# A minibinder along a strand edge of RimP

The surface this binder covers on ribosome maturation factor RimP centres on the edge of a β-strand, whose backbone offers hydrogen bonds to a partner strand. Neighbouring strands, helices and loops surround it with a mixture of hydrophobic and charged side chains. All the complexes here are computer models, and the binding outcomes are predicted from them, not measured.

Target sequence: MDKECKSNLESLLQGVAKEFNLKIHSLDILTNQNPIIVKIIICKTNKDDITLDDCSRFNNPAISVIENSNLLNCSYVLEISSQGVSDELTSERDFKTFKGFPVNVELNQKNSQIKFLNGLLYEKSKDYLAINIKGKIKKIPFNEVLKVSLCTFKD

Starting binder, 88 residues: MTPEEMVDEIRRRLERNLVGVAAVEVVVTLRDGREIELPVESPADARDRVAEAARIAVDRLGEDPQVFVAFEYLSGRSWYSSVASRER

Modelled complex:
Amino acid sequence: MDKECKSNLESLLQGVAKEFNLKIHSLDILTNQNPIIVKIIICKTNKDDITLDDCSRFNNPAISVIENSNLLNCSYVLEISSQGVSDELTSERDFKTFKGFPVNVELNQKNSQIKFLNGLLYEKSKDYLAINIKGKIKKIPFNEVLKVSLCTFKD
Amino acid sequence: MTPEEMVDEIRRRLERNLVGVAAVEVVVTLRDGREIELPVESPADARDRVAEAARIAVDRLGEDPQVFVAFEYLSGRSWYSSVASRER
């Protein structure tokens, strides 16, 4: 897919999004596979959370514009999503919300290798991250924490 | 692409955000406006319902299906996604 086709498609979709007070957060076209995947992430133009109605109202007009444009002459999968909730915990609200949930903690280890810890999220302060590992609270200096992600415990 | 591979692709696109989900809606919509709701009785059933929706969409490609999911997280945040497959 050339850059002109992607640019034209984005322009059309931005027009549709503006009609519904939305914007295209990103457009990605994955061409290394058959069928190709067109991935659109939408968000609201203000900072309000996107609603079910926002997504529902955008979907069919967006599909219609793509189909009528004839910019895609091949089979494709179209994914339209709201701006997602990452499995990564980053905000203070995330750490309060998911207390008690299983997390994977990636540590900035010196020496050689990235180290991971799994445990139940206990709390986060400005200075440390506390996780419950097999019933014991381990406090990790937060400057050593690279990433905290929700995970599923299966050992 | 085989039908099974298409089912897997649609499923993969929808499942990646199931961690921490408190409520799930799964719907397949068709060109004529019909909606096929797939009841999700608990978050634990969501993966199976998404897989079922993907199968329906593949089986009904001639009706321009869309698989729509709405995830509500324990945080109160929501995530929405729609996947449509179009053949040429």

In the starting model, the binder's fourth strand lies along this edge, with Y80, S82, A84 and R86 pairing backbone to backbone with target S82, I80, L78 and Y76. Each trial makes a mutation in the incumbent, the best design so far, and is compared with it.

## The target's helices and the paired strand

Trial 1 makes S75A, and computed binding goes down sharply. Binder S75 sits in the loop before the fourth strand, against target T97 and F98. Alanine removes only the hydroxyl, yet the variant cannot be placed reliably on the target, so there are no new contacts to inspect. The hydroxyl may help the loop hold its shape. Serine stays.

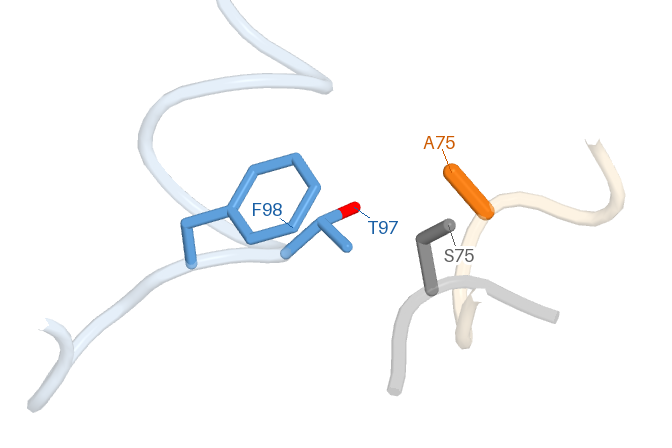
S75A beside target T97 and F98, with the old side chain in gray, the new one in orange and target residues in blue. Dashes in these pictures mark polar contacts in a single prediction; the discussion ignores those that don't recur across predictions.

Trial 2, F68L, ranks lower and is dropped. From the binder's third strand, phenylalanine rests against L52 in a target helix. Leucine keeps that contact and adds target S56, but elsewhere the hydrogen bonds from binder S81 to target S81 and from binder R88 to target S75 disappear. Both side chains are hydrophobic, so the broad, flat ring may simply seat the binder's sheet better.

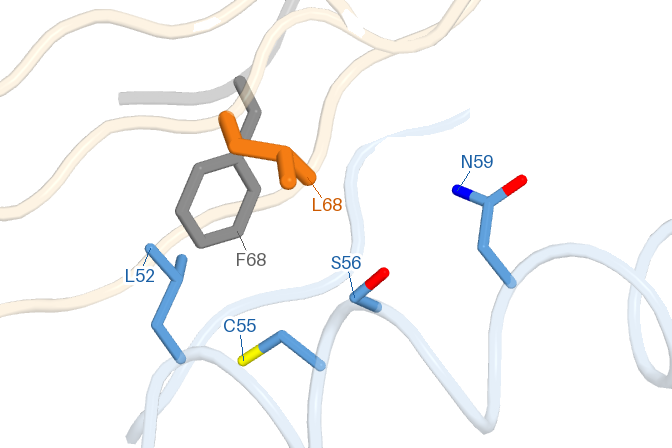
F68L with target L52, C55, S56 and N59.

With W79H in trial 3, computed binding goes up. Tryptophan, on the binder's fourth strand, lies against target S81 and hydrogen bonds to the backbone of target S82. Histidine gives up the S81 contact, keeps the backbone bond and also bonds to the S82 side chain. A compact polar ring plausibly suits this serine-lined stretch better than a bulky indole. The W79H variant becomes the incumbent.

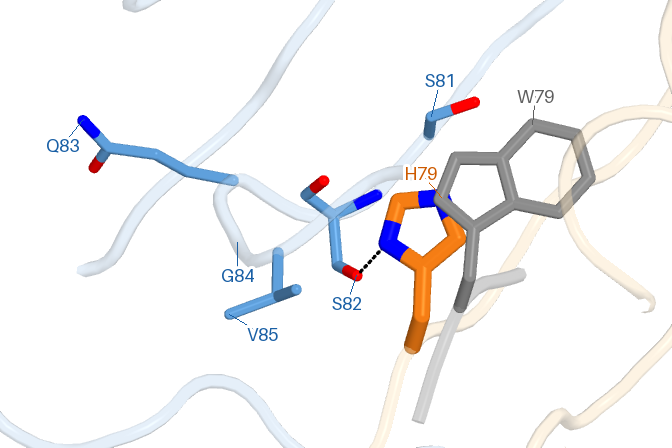
W79H along target S81, S82, Q83, G84 and V85.

Trial 4 tries S81T, which ranks about level with the incumbent. This fourth-strand serine hydrogen bonds to target S81. Threonine retains the hydroxyl and the bond, and with its extra methyl group it also touches target E79. Other contacts come and go, including a lost salt bridge between binder R77 and target D94. With no net gain, serine remains.

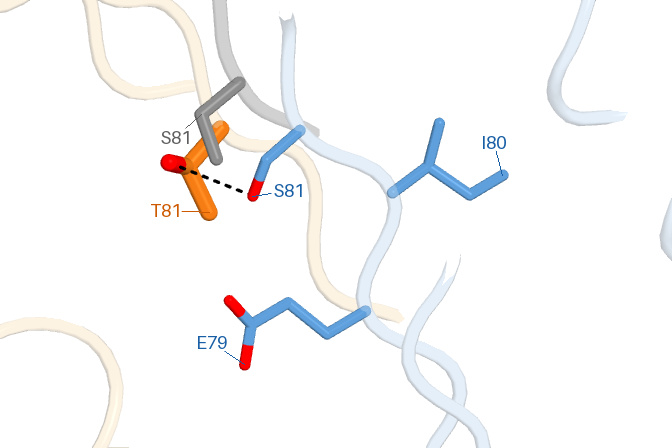
S81T opposite target E79, I80 and S81.

## The binder's N-terminal region and the middle of the pairing

In trial 5, M1Y leaves computed binding essentially unchanged. The binder's first residue touches P35 in a target loop. Tyrosine extends that contact to target N34 and S75 and hydrogen bonds to the latter, while binder Y80 loses touch with target I50. Chain ends are often mobile, which may be why extra contacts here count for little. The mutation is not kept.

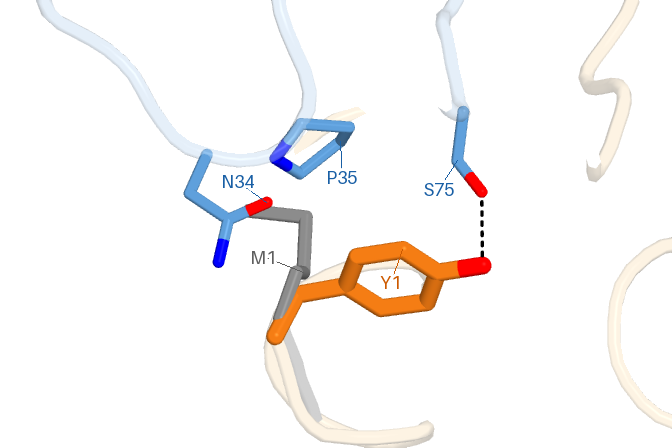
M1Y near target N34, P35 and S75.

Trial 6, S81L, ranks slightly lower. Leucine lies against target E79 and S81 but cannot make the serine's hydrogen bond, and binder V83 loses its own contact with target E79. Since threonine is tolerated here, a reasonable inference is that this polar spot mildly prefers a small hydroxyl-bearing side chain to a larger hydrocarbon. The incumbent stands.

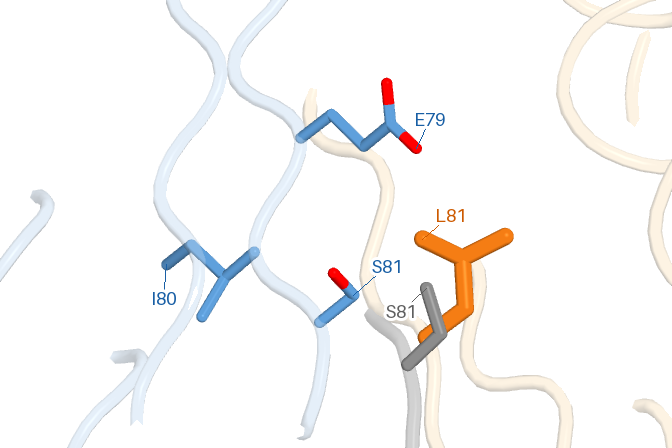
S81L opposite target E79, I80 and S81.

R16H, in trial 7, makes no clear difference to the ranking. Arginine, on the binder's first helix, forms a salt bridge with target E79 but also sits near the positive charge of target K39. Histidine makes no lasting contact with the target. Losing an attraction and a repulsion together may roughly cancel out. Arginine is retained.

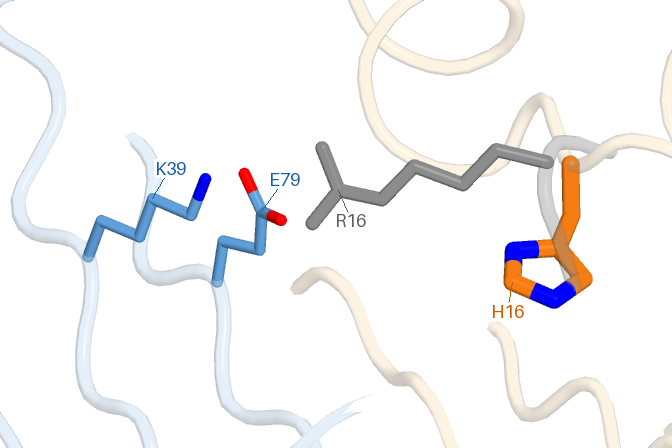
R16H with target K39 and E79.

## Around the two ends of the binder's fourth strand

Trial 8 introduces E87L, and computed binding goes up. The position lies in the binder's tail, just past the fourth strand, and either side chain only grazes target S75, so its own contacts do not explain the gain. Elsewhere, binder S82 gains a hydrogen bond to target N59 and binder R88 settles against target S75, which suggests an indirect effect on how the strand sits. The incumbent is now W79H/E87L.

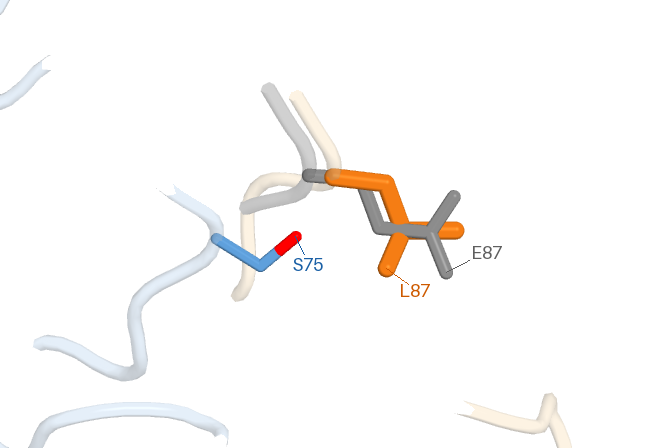
E87L beside target S75.

Trial 9 changes the same position with L87Y, and the variant ranks lower. Tyrosine, like leucine, hardly reaches target S75. Binder M1 trades target N34 and P35 for S75, and binder R47 gains a salt bridge to target D155, but these shifts give no clear cause. A larger side chain with plenty of nonpolar surface evidently is not enough, and leucine stays.

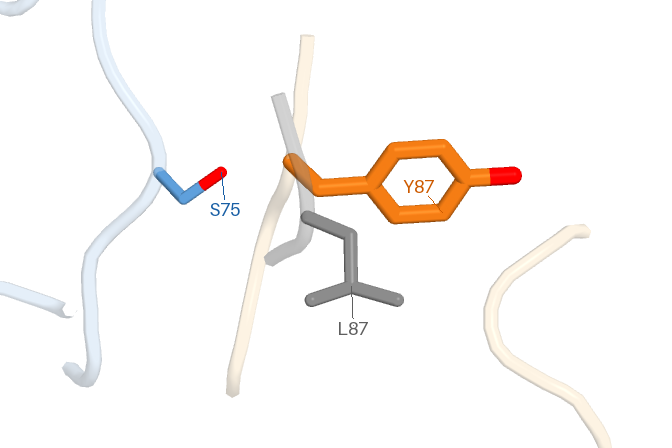
L87Y beside target S75.

Computed binding goes down with Y73N in trial 10. Tyrosine, at the end of the binder's third strand, leans on S86 in a target loop, whereas the shorter asparagine only brushes target V85 and F98. The ring probably supplies reach and contact surface that a small amide lacks. The incumbent keeps its tyrosine.

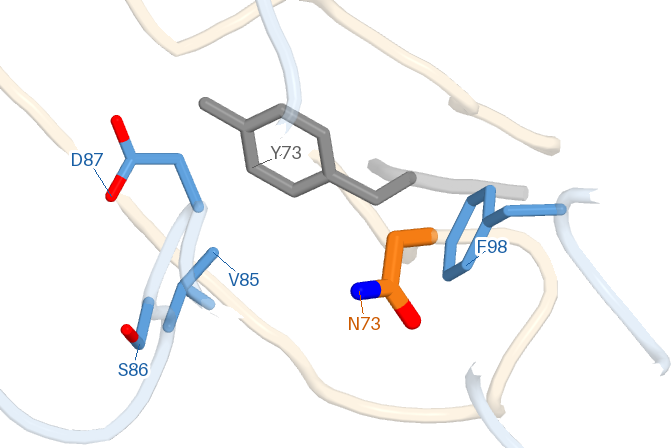
Y73N among target V85, S86, D87 and F98.

Trial 11, R77W, ranks about the same as the incumbent. Arginine, early in the binder's fourth strand, makes only glancing contact with target V85, while tryptophan covers target G84 and V85. Meanwhile binder R16 loses both its salt bridge to target E79 and its proximity to target K39. The added packing brings no evident net benefit, so the mutation is set aside.

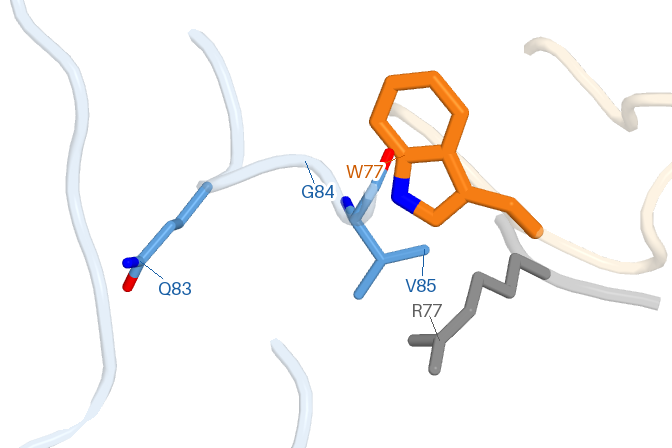
R77W next to target Q83, G84 and V85.

In trial 12, R88V leaves computed binding about where it was. The binder's terminal arginine forms a salt bridge with target E67, hydrogen bonds to the backbone of target L72 and lies along target N73, C74 and S75. Valine keeps only the C74 contact and the bond from its own backbone to target S75. As at the other terminus, extensive side-chain contacts seem to be worth little. The incumbent is unchanged.

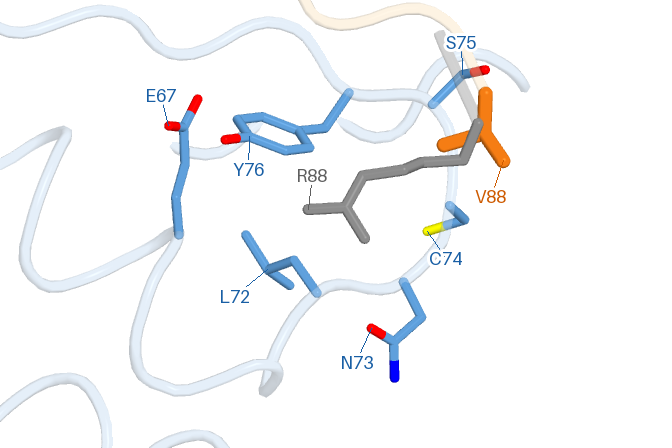
R88V with target E67 and the stretch from L72 to Y76.

S85V, in trial 13, ranks slightly higher. Both serine and valine at this fourth-strand position merely skim target Y76 and V77, and no new contact accounts for the difference. Valine's β-branched side chain favors an extended backbone, so it may steady the strand between binder A84 and R86, which both pair with the target. The mutation is carried forward alongside W79H/E87L.

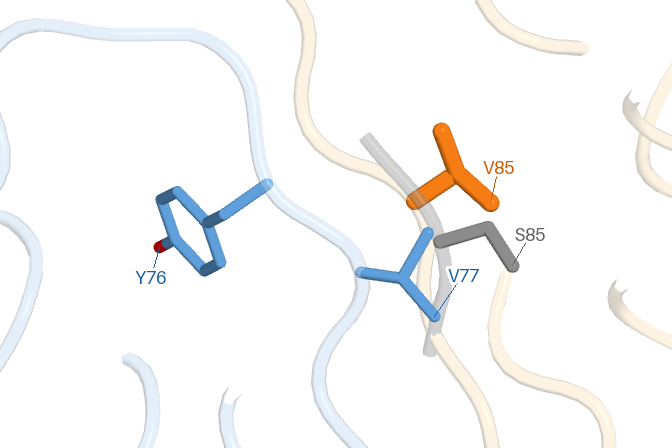
S85V across from target Y76 and V77.

## The binder's first helix and hairpin loop

Trial 14 makes R13F, and the variant ranks far lower. From the binder's first helix, arginine lies against target I37 and E79 and forms a salt bridge with E79. With phenylalanine, the model yields no trustworthy arrangement of the complex. Arginine's long hydrocarbon stem and charged tip probably match this mixed patch in a way that a rigid, uncharged ring cannot. Binder R13 stays.

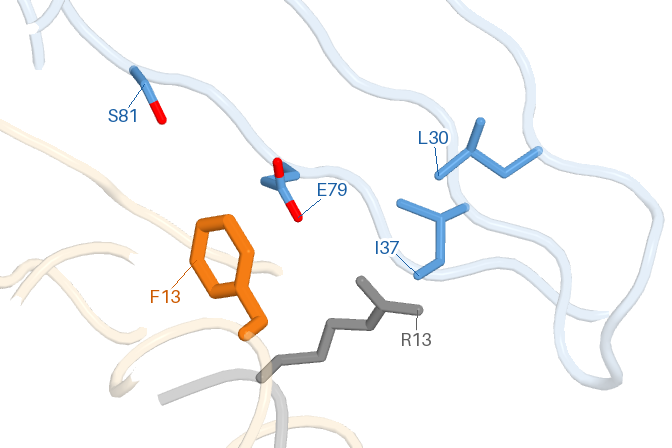
R13F with target L30, I37, E79 and S81.

With L74P in trial 15, computed binding goes down. Leucine, in the loop joining the binder's third and fourth strands, has only faint contact with target F98 and L150, and proline has none that persists. The whole binder shifts, and its H79 loses the hydrogen bond to the backbone of target S82. Proline restricts backbone angles and lacks an amide hydrogen, so it may distort the loop. Leucine is kept.

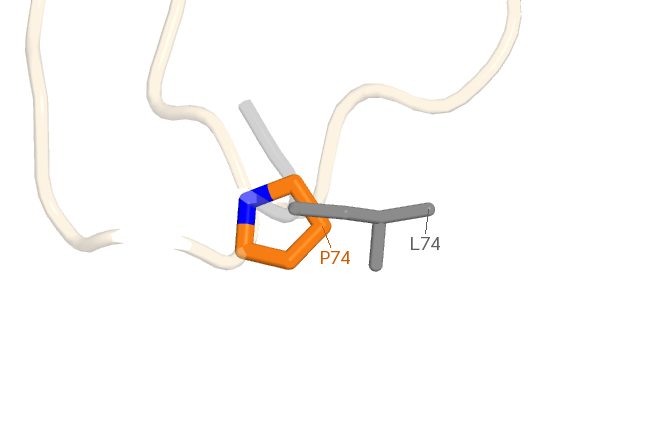
L74P with the old binder laid onto the new pose, and no target residue close enough to be drawn.

Trial 16, E9L, ranks roughly even with the incumbent. Glutamate, on the binder's first helix, lightly touches target Q33, I37 and V77. Leucine makes fuller hydrophobic contact with target P35 and V77, but binder F68 loses target C55, and the bond from binder H79 to the target backbone moves from S82 to G84. Gains and losses may offset each other, and the mutation is not adopted.

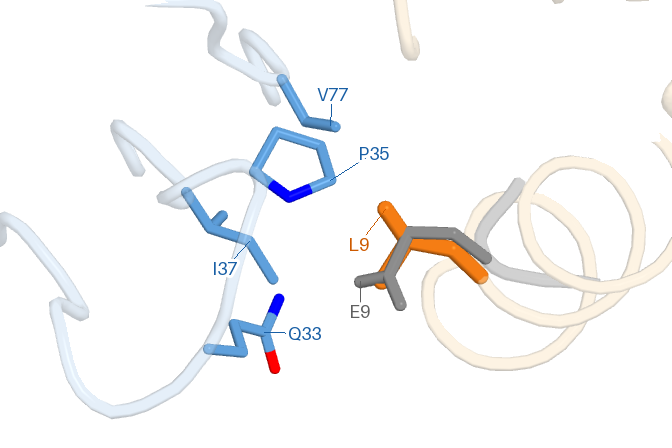
E9L among target Q33, P35, I37 and V77.

## The interface as a whole

The best design of the series is W79H/S85V/E87L, which ranks far higher than the start and has a confidently predicted interface.

Final sequence: MTPEEMVDEIRRRLERNLVGVAAVEVVVTLRDGREIELPVESPADARDRVAEAARIAVDRLGEDPQVFVAFEYLSGRSHYSSVAVRLR

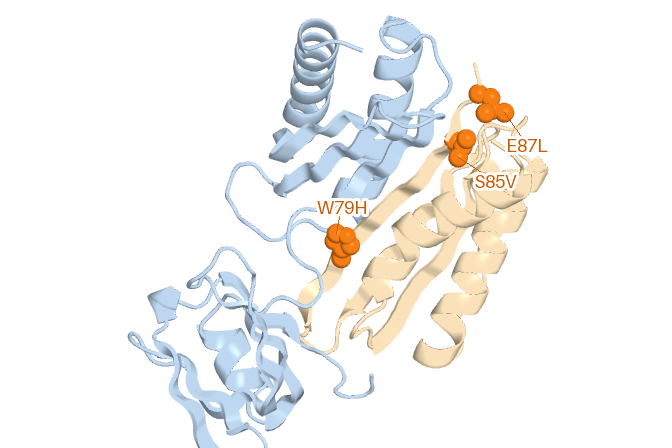
The final complex, with the target in pale blue, the binder in pale orange and the side chains changed by W79H/S85V/E87L as orange spheres.

The predictions favor a binder strand paired with target Y76 through S82, with binder Y80 and F68 resting on target L52 and C55. Along that binder strand, they prefer histidine to tryptophan at 79, mildly prefer serine or threonine to leucine at 81, and give valine a slight edge at 85. Just beyond it, leucine at 87 outranks glutamate and tyrosine, for reasons the contacts leave open.

On the binder's flanks, the models favor arginine at 13 facing target I37 and E79, serine at 75 beside target F98, and aromatic rings at 68 and 73. The substitutions tried at binder positions 1, 9, 16, 77 and 88 change computed binding little, whether they add contacts or remove them. The predictions argue against replacing those rings with smaller side chains or putting proline at 74, and most strongly against phenylalanine at 13 or alanine at 75.